User: How can an antibody grip a surface where exposed strands mix greasy side chains with charges and backbone groups that need polar partners? My target is a bacterial MoaD/ThiS family protein.

Target: MRVTTKLFAVLRQGRSDIDALDLPEGATVGDIVTKLGIPGNEVTLIFVNGRRADRATRLADGDSVALFPPVGGG

Starting antibody Fv: VH: QVQLQQSGAELVRPGTSVKVSCKASGYSFTYDFAQWIKQRPGQGLEWIGVIIPIADDTDYNANFKGKATLTADKSSSIVYMQLSSLTSDDSAVYFCARLDLEDDRLIDYWGQGTTLTVSS VL: DVVMTQTPLSLPVSLGDQASISCSSSQSNLLLGSNAKRHWYLQKPGQSPKLLIYKVSNRFSGVPDRFSGSGSGTYFTLKISRVEAEDLGVYFCSQQFFDIFTFGGGTKLEIK

Modelled complex:
Amino acid sequence: MRVTTKLFAVLRQGRSDIDALDLPEGATVGDIVTKLGIPGNEVTLIFVNGRRADRATRLADGDSVALFPPVGGG
Amino acid sequence: QVQLQQSGAELVRPGTSVKVSCKASGYSFTYDFAQWIKQRPGQGLEWIGVIIPIADDTDYNANFKGKATLTADKSSSIVYMQLSSLTSDDSAVYFCARLDLEDDRLIDYWGQGTTLTVSS
Amino acid sequence: DVVMTQTPLSLPVSLGDQASISCSSSQSNLLLGSNAKRHWYLQKPGQSPKLLIYKVSNRFSGVPDRFSGSGSGTYFTLKISRVEAEDLGVYFCSQQFFDIFTFGGGTKLEIK
């Protein structure tokens, strides 16, 4: 399955802002975080298709995933 | 209840800069996204960019990089757009619009618009 | 790089007519295009734009049911079943991808 991700603020450093990722069926947001090499404690806010989510959230083909760093962090 | 109040009309000379403000009142967004949109007389809408104050993050339409700079005062719920190196092409009405990212529906909150006239 | 093309640019009507406005987006990437949200706005003279239809077919709060949206992929349409005087103004289609917006050039709905 294919999903689109957007990284906000400091998460973009050393990475693409927007990326299309191929993932196995049944993949979660946590699998994106791992695939992109982002330490788990650096992602605190997650949206899937504009709705609040967490790292355990299962993804479907065509999903849009927004990842933010901790609130107030630069 | 929700009100977005923009600063007043501006008449400025070419080559100068101007700063427009947008203050939100009557609501509390969970995750505030402040958009800026340009409309030249009798023409369509152009997206300028967005500022996300809580994430200290901005993104710009490529056509406005170097022209527009977005900043925010998080404590007062005011966002600003500065336009630099003004020319007559910058004469337009500028709208702010503010959204809450947590709700996947668009919330239609637009300011009243700020008219900028760059007089040669 | 997305261009939104609205048709027609001007739509003269008599009150009570049906009206139809179309919009298409240029896509350089079909996967990114399928992730985009597509909306309709109305700007009445001297006013700020107001949301009418979001995500192709959903009417925003307070929008009369004579407005409807439909479409799939990069092509989508706004219809007004019976035009009233309060419906006159400029209609804009838009595409939203995350926090990035693109607007069409507008369609002026006006009296013949």
């Amino acid at each position: 399955m294919r999903v689109t991700t957007k990284l906000f603020a400091v998460l973009r450093q050393g990475r693409s802002d927007i990326d299309a990722l191929d993932l196995p069926e049944g993949a979660t947001v946590g699998d994106i975080v791992t695939k992109l090499g982002i330490p788990g404690n650096e992602v605190t806010l997650i949206f899937v298709n504009g709705r609040r989510a967490d790292r355990a959230t299962r993804l479907a083909d065509g999903d849009s995933v927004a990842l933010f760093p901790p609130v107030g962090g630069g | 209840q929700v009100q977005l109040q923009q600063s007043g009309a501006e008449l400025v000379r070419p080559g100068t800069s101007v700063k427009v403000s947008c203050k939100a009142s009557g609501y509390s967004f969970t995750y505030d996204f402040a958009q800026w949109i340009k409309q030249r007389p009798g023409q369509g809408l152009e997206w300028i960019g967005v500022i996300i104050p809580i994430a200290d993050d901005t993104d710009y339409n490529a056509n406005f990089k170097g022209k527009a700079t977005l900043t925010a005062d998080k404590s007062s719920s005011i966002v600003y757009m500065q336009l630099s190196s003004l020319t007559s092409d910058d004469s337009a009405v500028y709208f702010c619009a503010r959204l809450d990212l947590e709700d996947d529906r668009l919330i239609d909150y637009w300011g009243q618009g700020t008219t900028l006239t760059v007089s040669s | 790089d997305v261009v939104m093309t609205q048709t027609p640019l001007s739509l003269p009507v008599s009150l009570g007519d049906q009206a139809s406005i179309s919009c298409s987006s240029s896509q350089s990437n079909l996967l990114l295009g399928s992730n985009a949200k597509r909306h309709w706005y109305l700007q009445k003279p001297g006013q700020s734009p107001k949301l009418l239809i979001y995500k192709v077919s959903n009417r925003f709060s307070g929008v009369p049911d004579r407005f409807s949206g439909s479409g799939s992929g990069t092509y989508f349409t706004l219809k007004i079943s019976r035009v009233e005087a309060e419906d006159l103004g400029v209609y804009f289609c838009s595409q939203q991808f995350f926090d990035i917006f693109t607007f069409g050039g507008g369609t002026k709905l006006e009296i013949k």

Expert: It has to cover the nonpolar patches while compensating polar groups for the water they lose. All structures and binding effects here are computed, not measured in a laboratory. Numbering is sequential along each chain; antibody residues are labelled heavy or light, and unlabelled residues belong to the target.

User: Does light D99Y undermine what the starting design does well?

Expert: Yes, predicted binding is far worse. In CDR-L3, the aspartate forms a salt bridge with K6 and rests against F8. Tyrosine removes the charge and adds bulk, either of which may hurt, but the variant cannot be placed reliably.

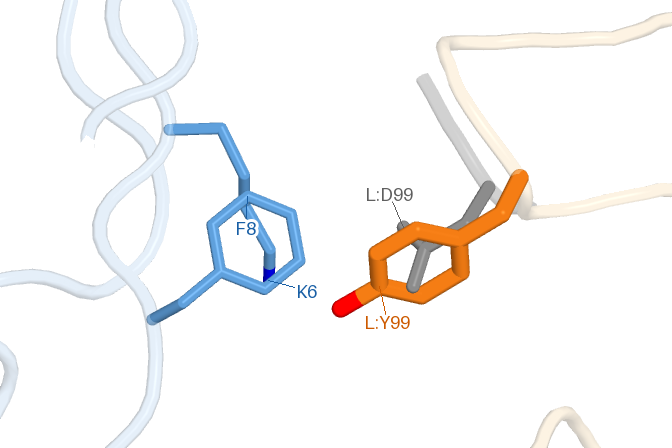
Light D99Y near K6 and F8, with the old side chain gray, the new one orange and target residues blue. Only one of the repeated predictions is pictured each time, with dashes for its possible hydrogen bonds; the text follows the consensus of the predictions, so the two can differ.

User: With heavy D103Q and light L31Q, does the antibody attach better?

Expert: No, about as before in the prediction. Heavy position 103 grazes G50 either way, while light Q31 reaches R2, where leucine had no steady contact. That brings no evident benefit, so the start remains the running best.

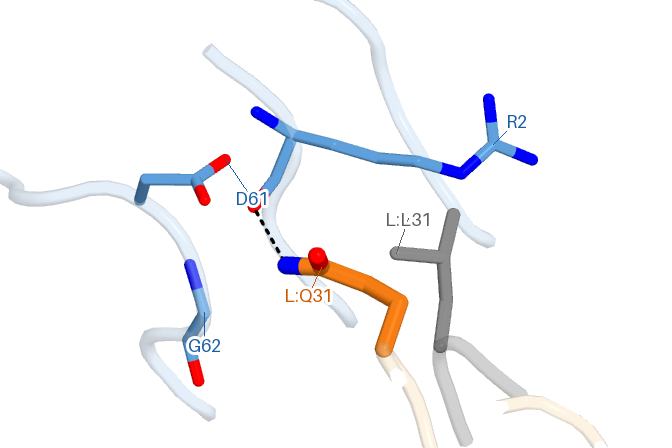
Light L31Q with target R2, D61 and G62.

User: Would I regret ordering heavy L101I with light F98E?

Expert: Probably; computed binding gets much worse. Heavy L101 touches F47 and F68, and light F98 lies across the strand residues T4 to K6 and S64 to A66. No dependable pose emerges. Burying a charge there looks costly, though the isoleucine may also contribute.

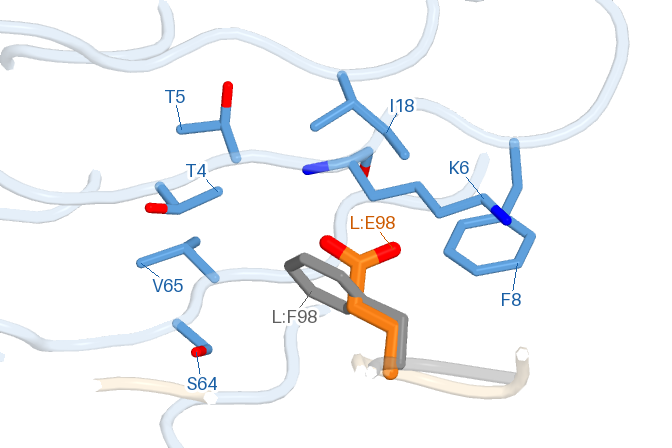
Light F98E, overlaid on the earlier pose, near target T4, K6 and S64.

User: Quick check on heavy E102L, light F98G and light D99E: gain, loss, or wash?

Expert: A large predicted loss. The original residues meet F47, the strand surface and K6, respectively, and the variant's placement is uncertain. Removing the aromatic ring is a plausible cause, but it isn't isolated.

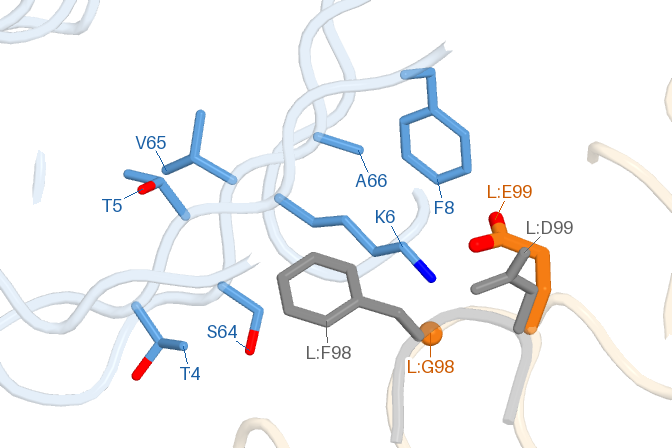
Light F98G and D99E, overlaid on the earlier pose, near target K6, F8 and A66.

User: I'm curious whether heavy F33M holds the target more firmly.

Expert: Yes, more firmly by prediction, and it becomes the running best. In CDR-H1, phenylalanine leans on F68, whereas methionine has no steady partner here. Heavy D103 gains contact with G50, but heavy D57 loses packing against A9 and light N35 a hydrogen bond to G62. These contacts don't explain the improvement.

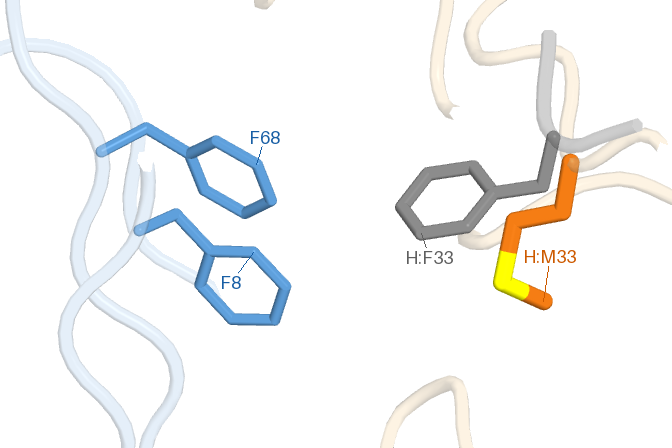
Heavy F33M with target F8 and F68.

User: Claim: heavy D103G binds better than the running best. Agree or disagree?

Expert: Disagree; it is predicted to bind worse. Glycine keeps the backbone hydrogen bond with G50 but loses the packing against it. It may also loosen CDR-H3 in this setting.

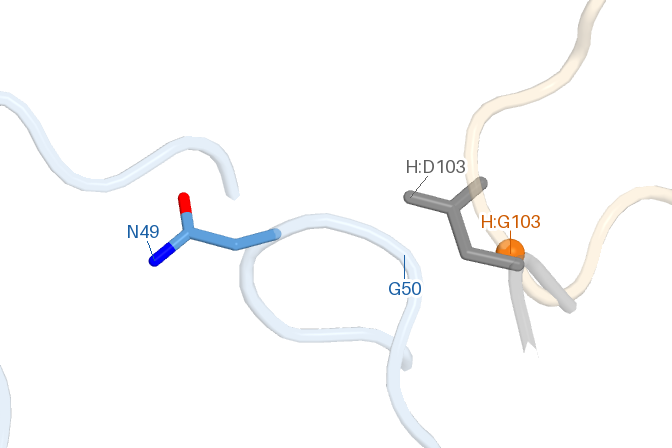
Heavy D103G with target N49 and G50.

User: Do heavy D57S, light F98V and light D99T undermine the running best?

Expert: Yes, severely, in the prediction. They remove the acids paired with R12 and K6 and shrink the ring spanning the strands. With no trustworthy pose, the blame cannot be divided.

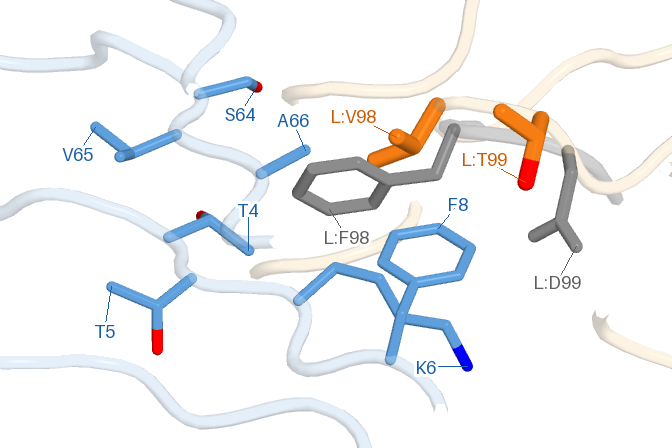
Light F98V and D99T near target T4, K6, F8 and A66.

User: Does the antibody attach better after heavy A55Y and heavy D103S?

Expert: Yes, it is expected to, and both carry forward. In CDR-H2, alanine meets only F68; tyrosine also reaches A9, P69 and V71, and hydrogen-bonds to the P69 backbone. Heavy S103 lets go of G50, while light K37 gains a bond to the N49 backbone. Tyrosine's broad ring and polar tip probably drive the gain, though the replacements come together.

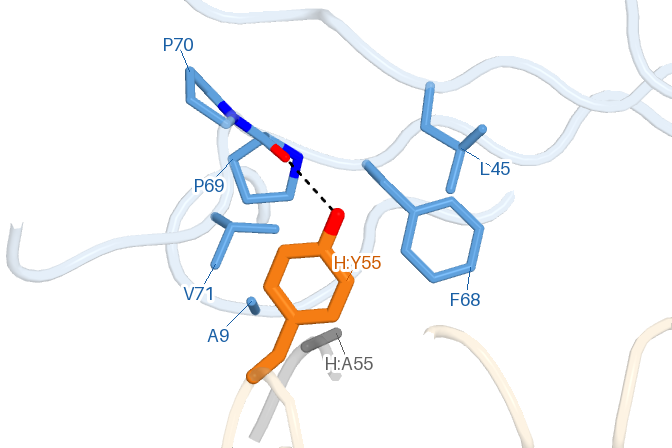
Heavy A55Y near target A9, F68, P69 and V71.

User: Is heavy L101T something I'd regret ordering?

Expert: Probably; modelled binding gets worse. Leucine sits against F47, which threonine only brushes. A shorter, more polar side chain seems a poorer cover for that ring.

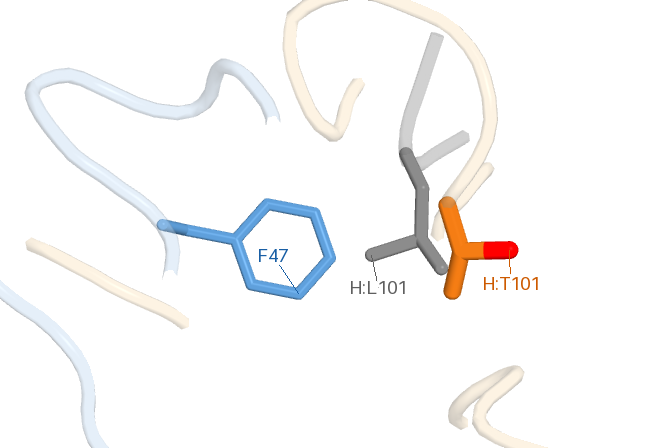
Heavy L101T with target F47.

User: Heavy D104L, light S34A and light F98Y: gain, loss, or wash?

Expert: A large computed loss. Heavy L104 trades a salt bridge with R51 for contact with F47 and G50, and light A34 loses faint contacts. Light Y98 hydrogen-bonds to T4, K6 and V65, yet new bonds need not repay the cost of burying a hydroxyl. The lost salt bridge could matter too.

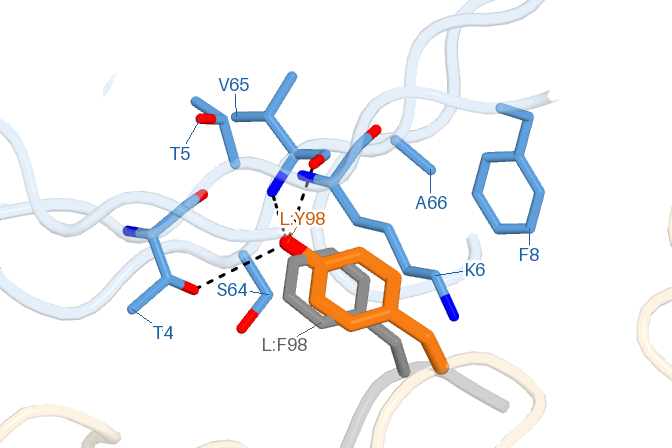
Light F98Y near target T4, K6 and V65.

User: Does light K37L leave the target more firmly bound?

Expert: No, less firmly, as modelled. This CDR-L1 lysine donates a hydrogen bond to the N49 backbone. Leucine cannot, and finds no steady contact here, which may explain the drop.

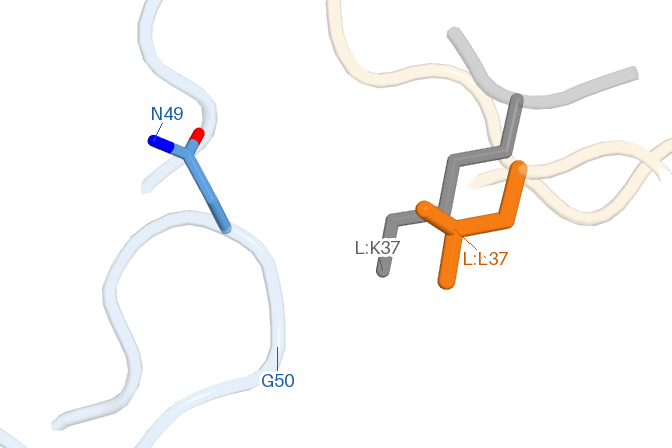
Light K37L with target N49 and G50.

User: Claim: heavy S103G, heavy R105M and light K37L together beat the running best.

Expert: Agree; predicted binding improves, and all three are kept. Heavy M105 settles on F47 and heavy G103 grazes it, where neither predecessor had a steady contact. Light L37 swaps the N49 hydrogen bond for packing, and light L32 and S34 engage T4. Since light K37L hurts alone, the heavy replacements apparently outweigh its cost or change its surroundings.

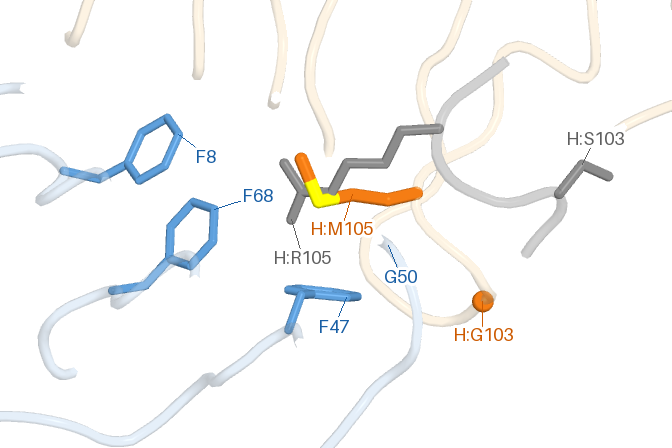
Heavy R105M and S103G near target F47, G50 and F68.

User: Do heavy D104I and light F98Y undermine that design?

Expert: Yes, computed binding falls sharply. Heavy I104 loses glancing contacts with G50 and R51. Light Y98 hydrogen-bonds to S64 but leaves T4, T5 and V65, and CDR-L1 loses contacts too. The hydroxyl is again suspect, though not tested alone.

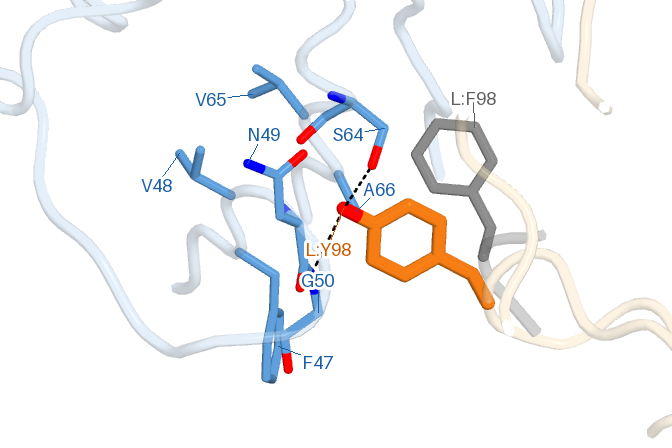
Light F98Y near target S64, V65 and A66.

User: Does light S34A make it attach better?

Expert: No, predicted binding is about the same, so serine stays. Its contact with T4 disappears, as does the light L32 hydrogen bond there, while light N35 rearranges against G62. Those T4 contacts seem dispensable.

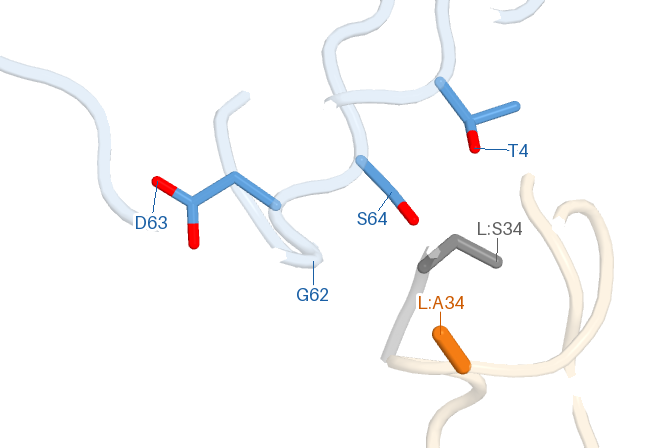
Light S34A near target T4 and G62.

User: Would I regret heavy Y55L with light D99P?

Expert: Probably; expected binding is far worse. Leucine keeps P69 and V71 but loses A9 and the backbone hydrogen bond. Proline touches K6 and F8 without a salt bridge. Packing alone appears a poor substitute for these polar interactions.

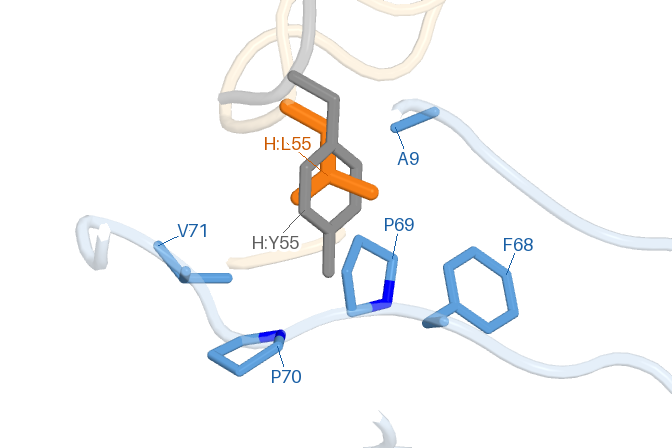
Heavy Y55L near target A9, P69 and V71.

User: Gain, loss, or wash for heavy L101P, heavy D104T and light D99E?

Expert: A large modelled loss. Proline largely withdraws from F47 and F68, and threonine loses weak contacts with G50 and R51. Light E99 retains the K6 salt bridge, but heavy D59 loses its own. Both the aromatic patch and the charge pairing may suffer.

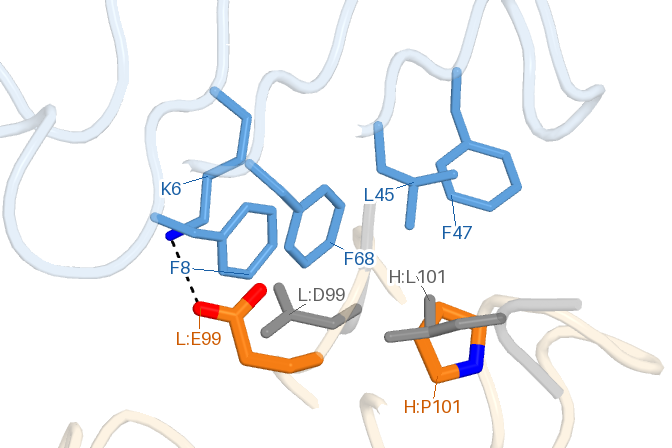
Heavy L101P and light D99E near target K6, F8, F47 and F68.

User: I wonder whether heavy Y55A, light L37Q and light V56A give a firmer hold.

Expert: No, a weaker one is predicted. Heavy A55 gives up P69 and V71 and barely reaches A9, and light Q37 only skims N49. Light position 56 has no steady contact either way, so the other two are likelier causes.

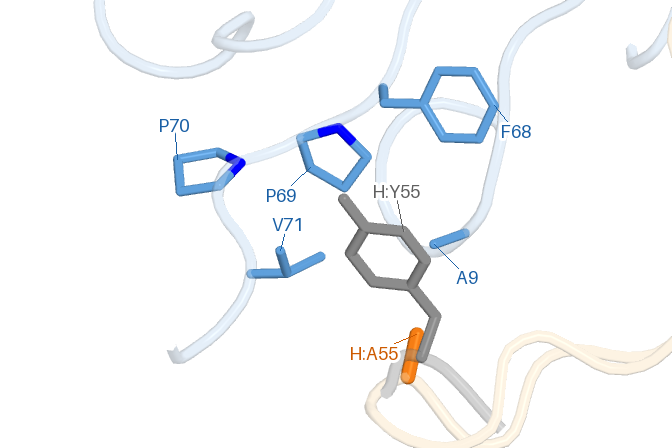
Heavy Y55A near target A9, P69 and V71.

User: Claim: heavy Y55K, heavy G103M and light L37G make a better binder.

Expert: Disagree; computed binding is far worse. Lysine keeps only A9 of tyrosine's partners, methionine loses a slight touch on F47, and glycine abandons N49. New heavy Y31 contacts along P69 to V71 apparently cannot compensate.

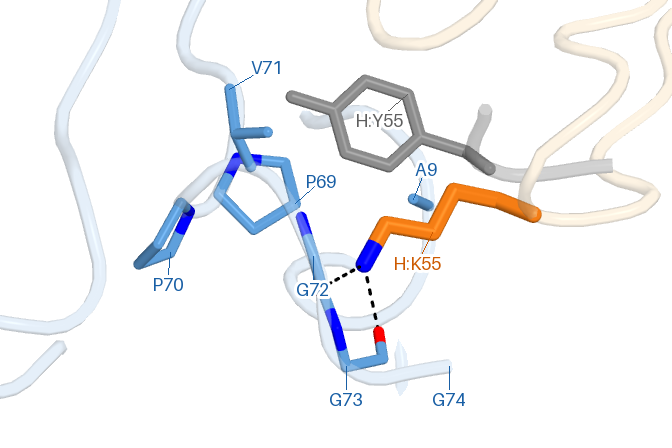
Heavy Y55K near target A9, P69, P70 and V71.

User: Which design comes out best, and what does this target want?

Expert: The best carries heavy F33M, A55Y, D103G and R105M with light K37L, and is predicted to bind far better than the start, in a confidently modelled pose.

Final design: VH: QVQLQQSGAELVRPGTSVKVSCKASGYSFTYDMAQWIKQRPGQGLEWIGVIIPIYDDTDYNANFKGKATLTADKSSSIVYMQLSSLTSDDSAVYFCARLDLEGDMLIDYWGQGTTLTVSS VL: DVVMTQTPLSLPVSLGDQASISCSSSQSNLLLGSNALRHWYLQKPGQSPKLLIYKVSNRFSGVPDRFSGSGSGTYFTLKISRVEAEDLGVYFCSQQFFDIFTFGGGTKLEIK

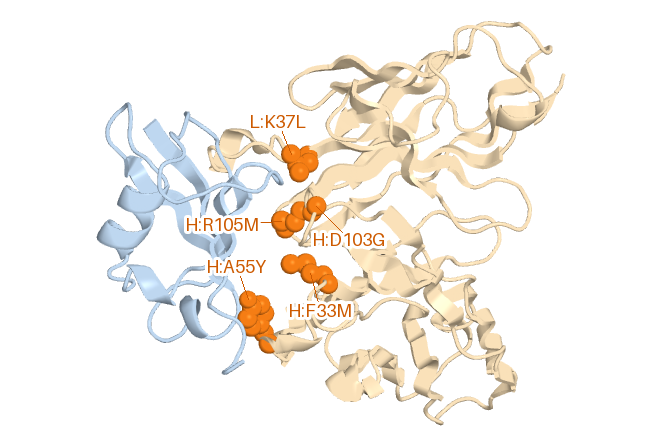
The final complex, with the target pale blue, the antibody pale orange and side chains changed from the start as orange spheres.

The predictions favor phenylalanine at light 98 across the strands, and tyrosine at heavy 55 to cover A9, P69 and V71 and bond to the backbone. They favor nonpolar side chains over the target's aromatic rings: heavy L101 on F47 and F68, heavy M105 on F47, and heavy M33, which in this design meets F8 and F68. Around these, light D99 and heavy D59 pair with K6, and heavy D57 with R12.

They disfavor shortening heavy L101 or putting tyrosine in place of light D99. Every variant replacing light F98 or heavy Y55 also fares worse, though always alongside other replacements. Heavy G103 and light L37 are favored only in combination, since each lowers predicted binding when introduced alone.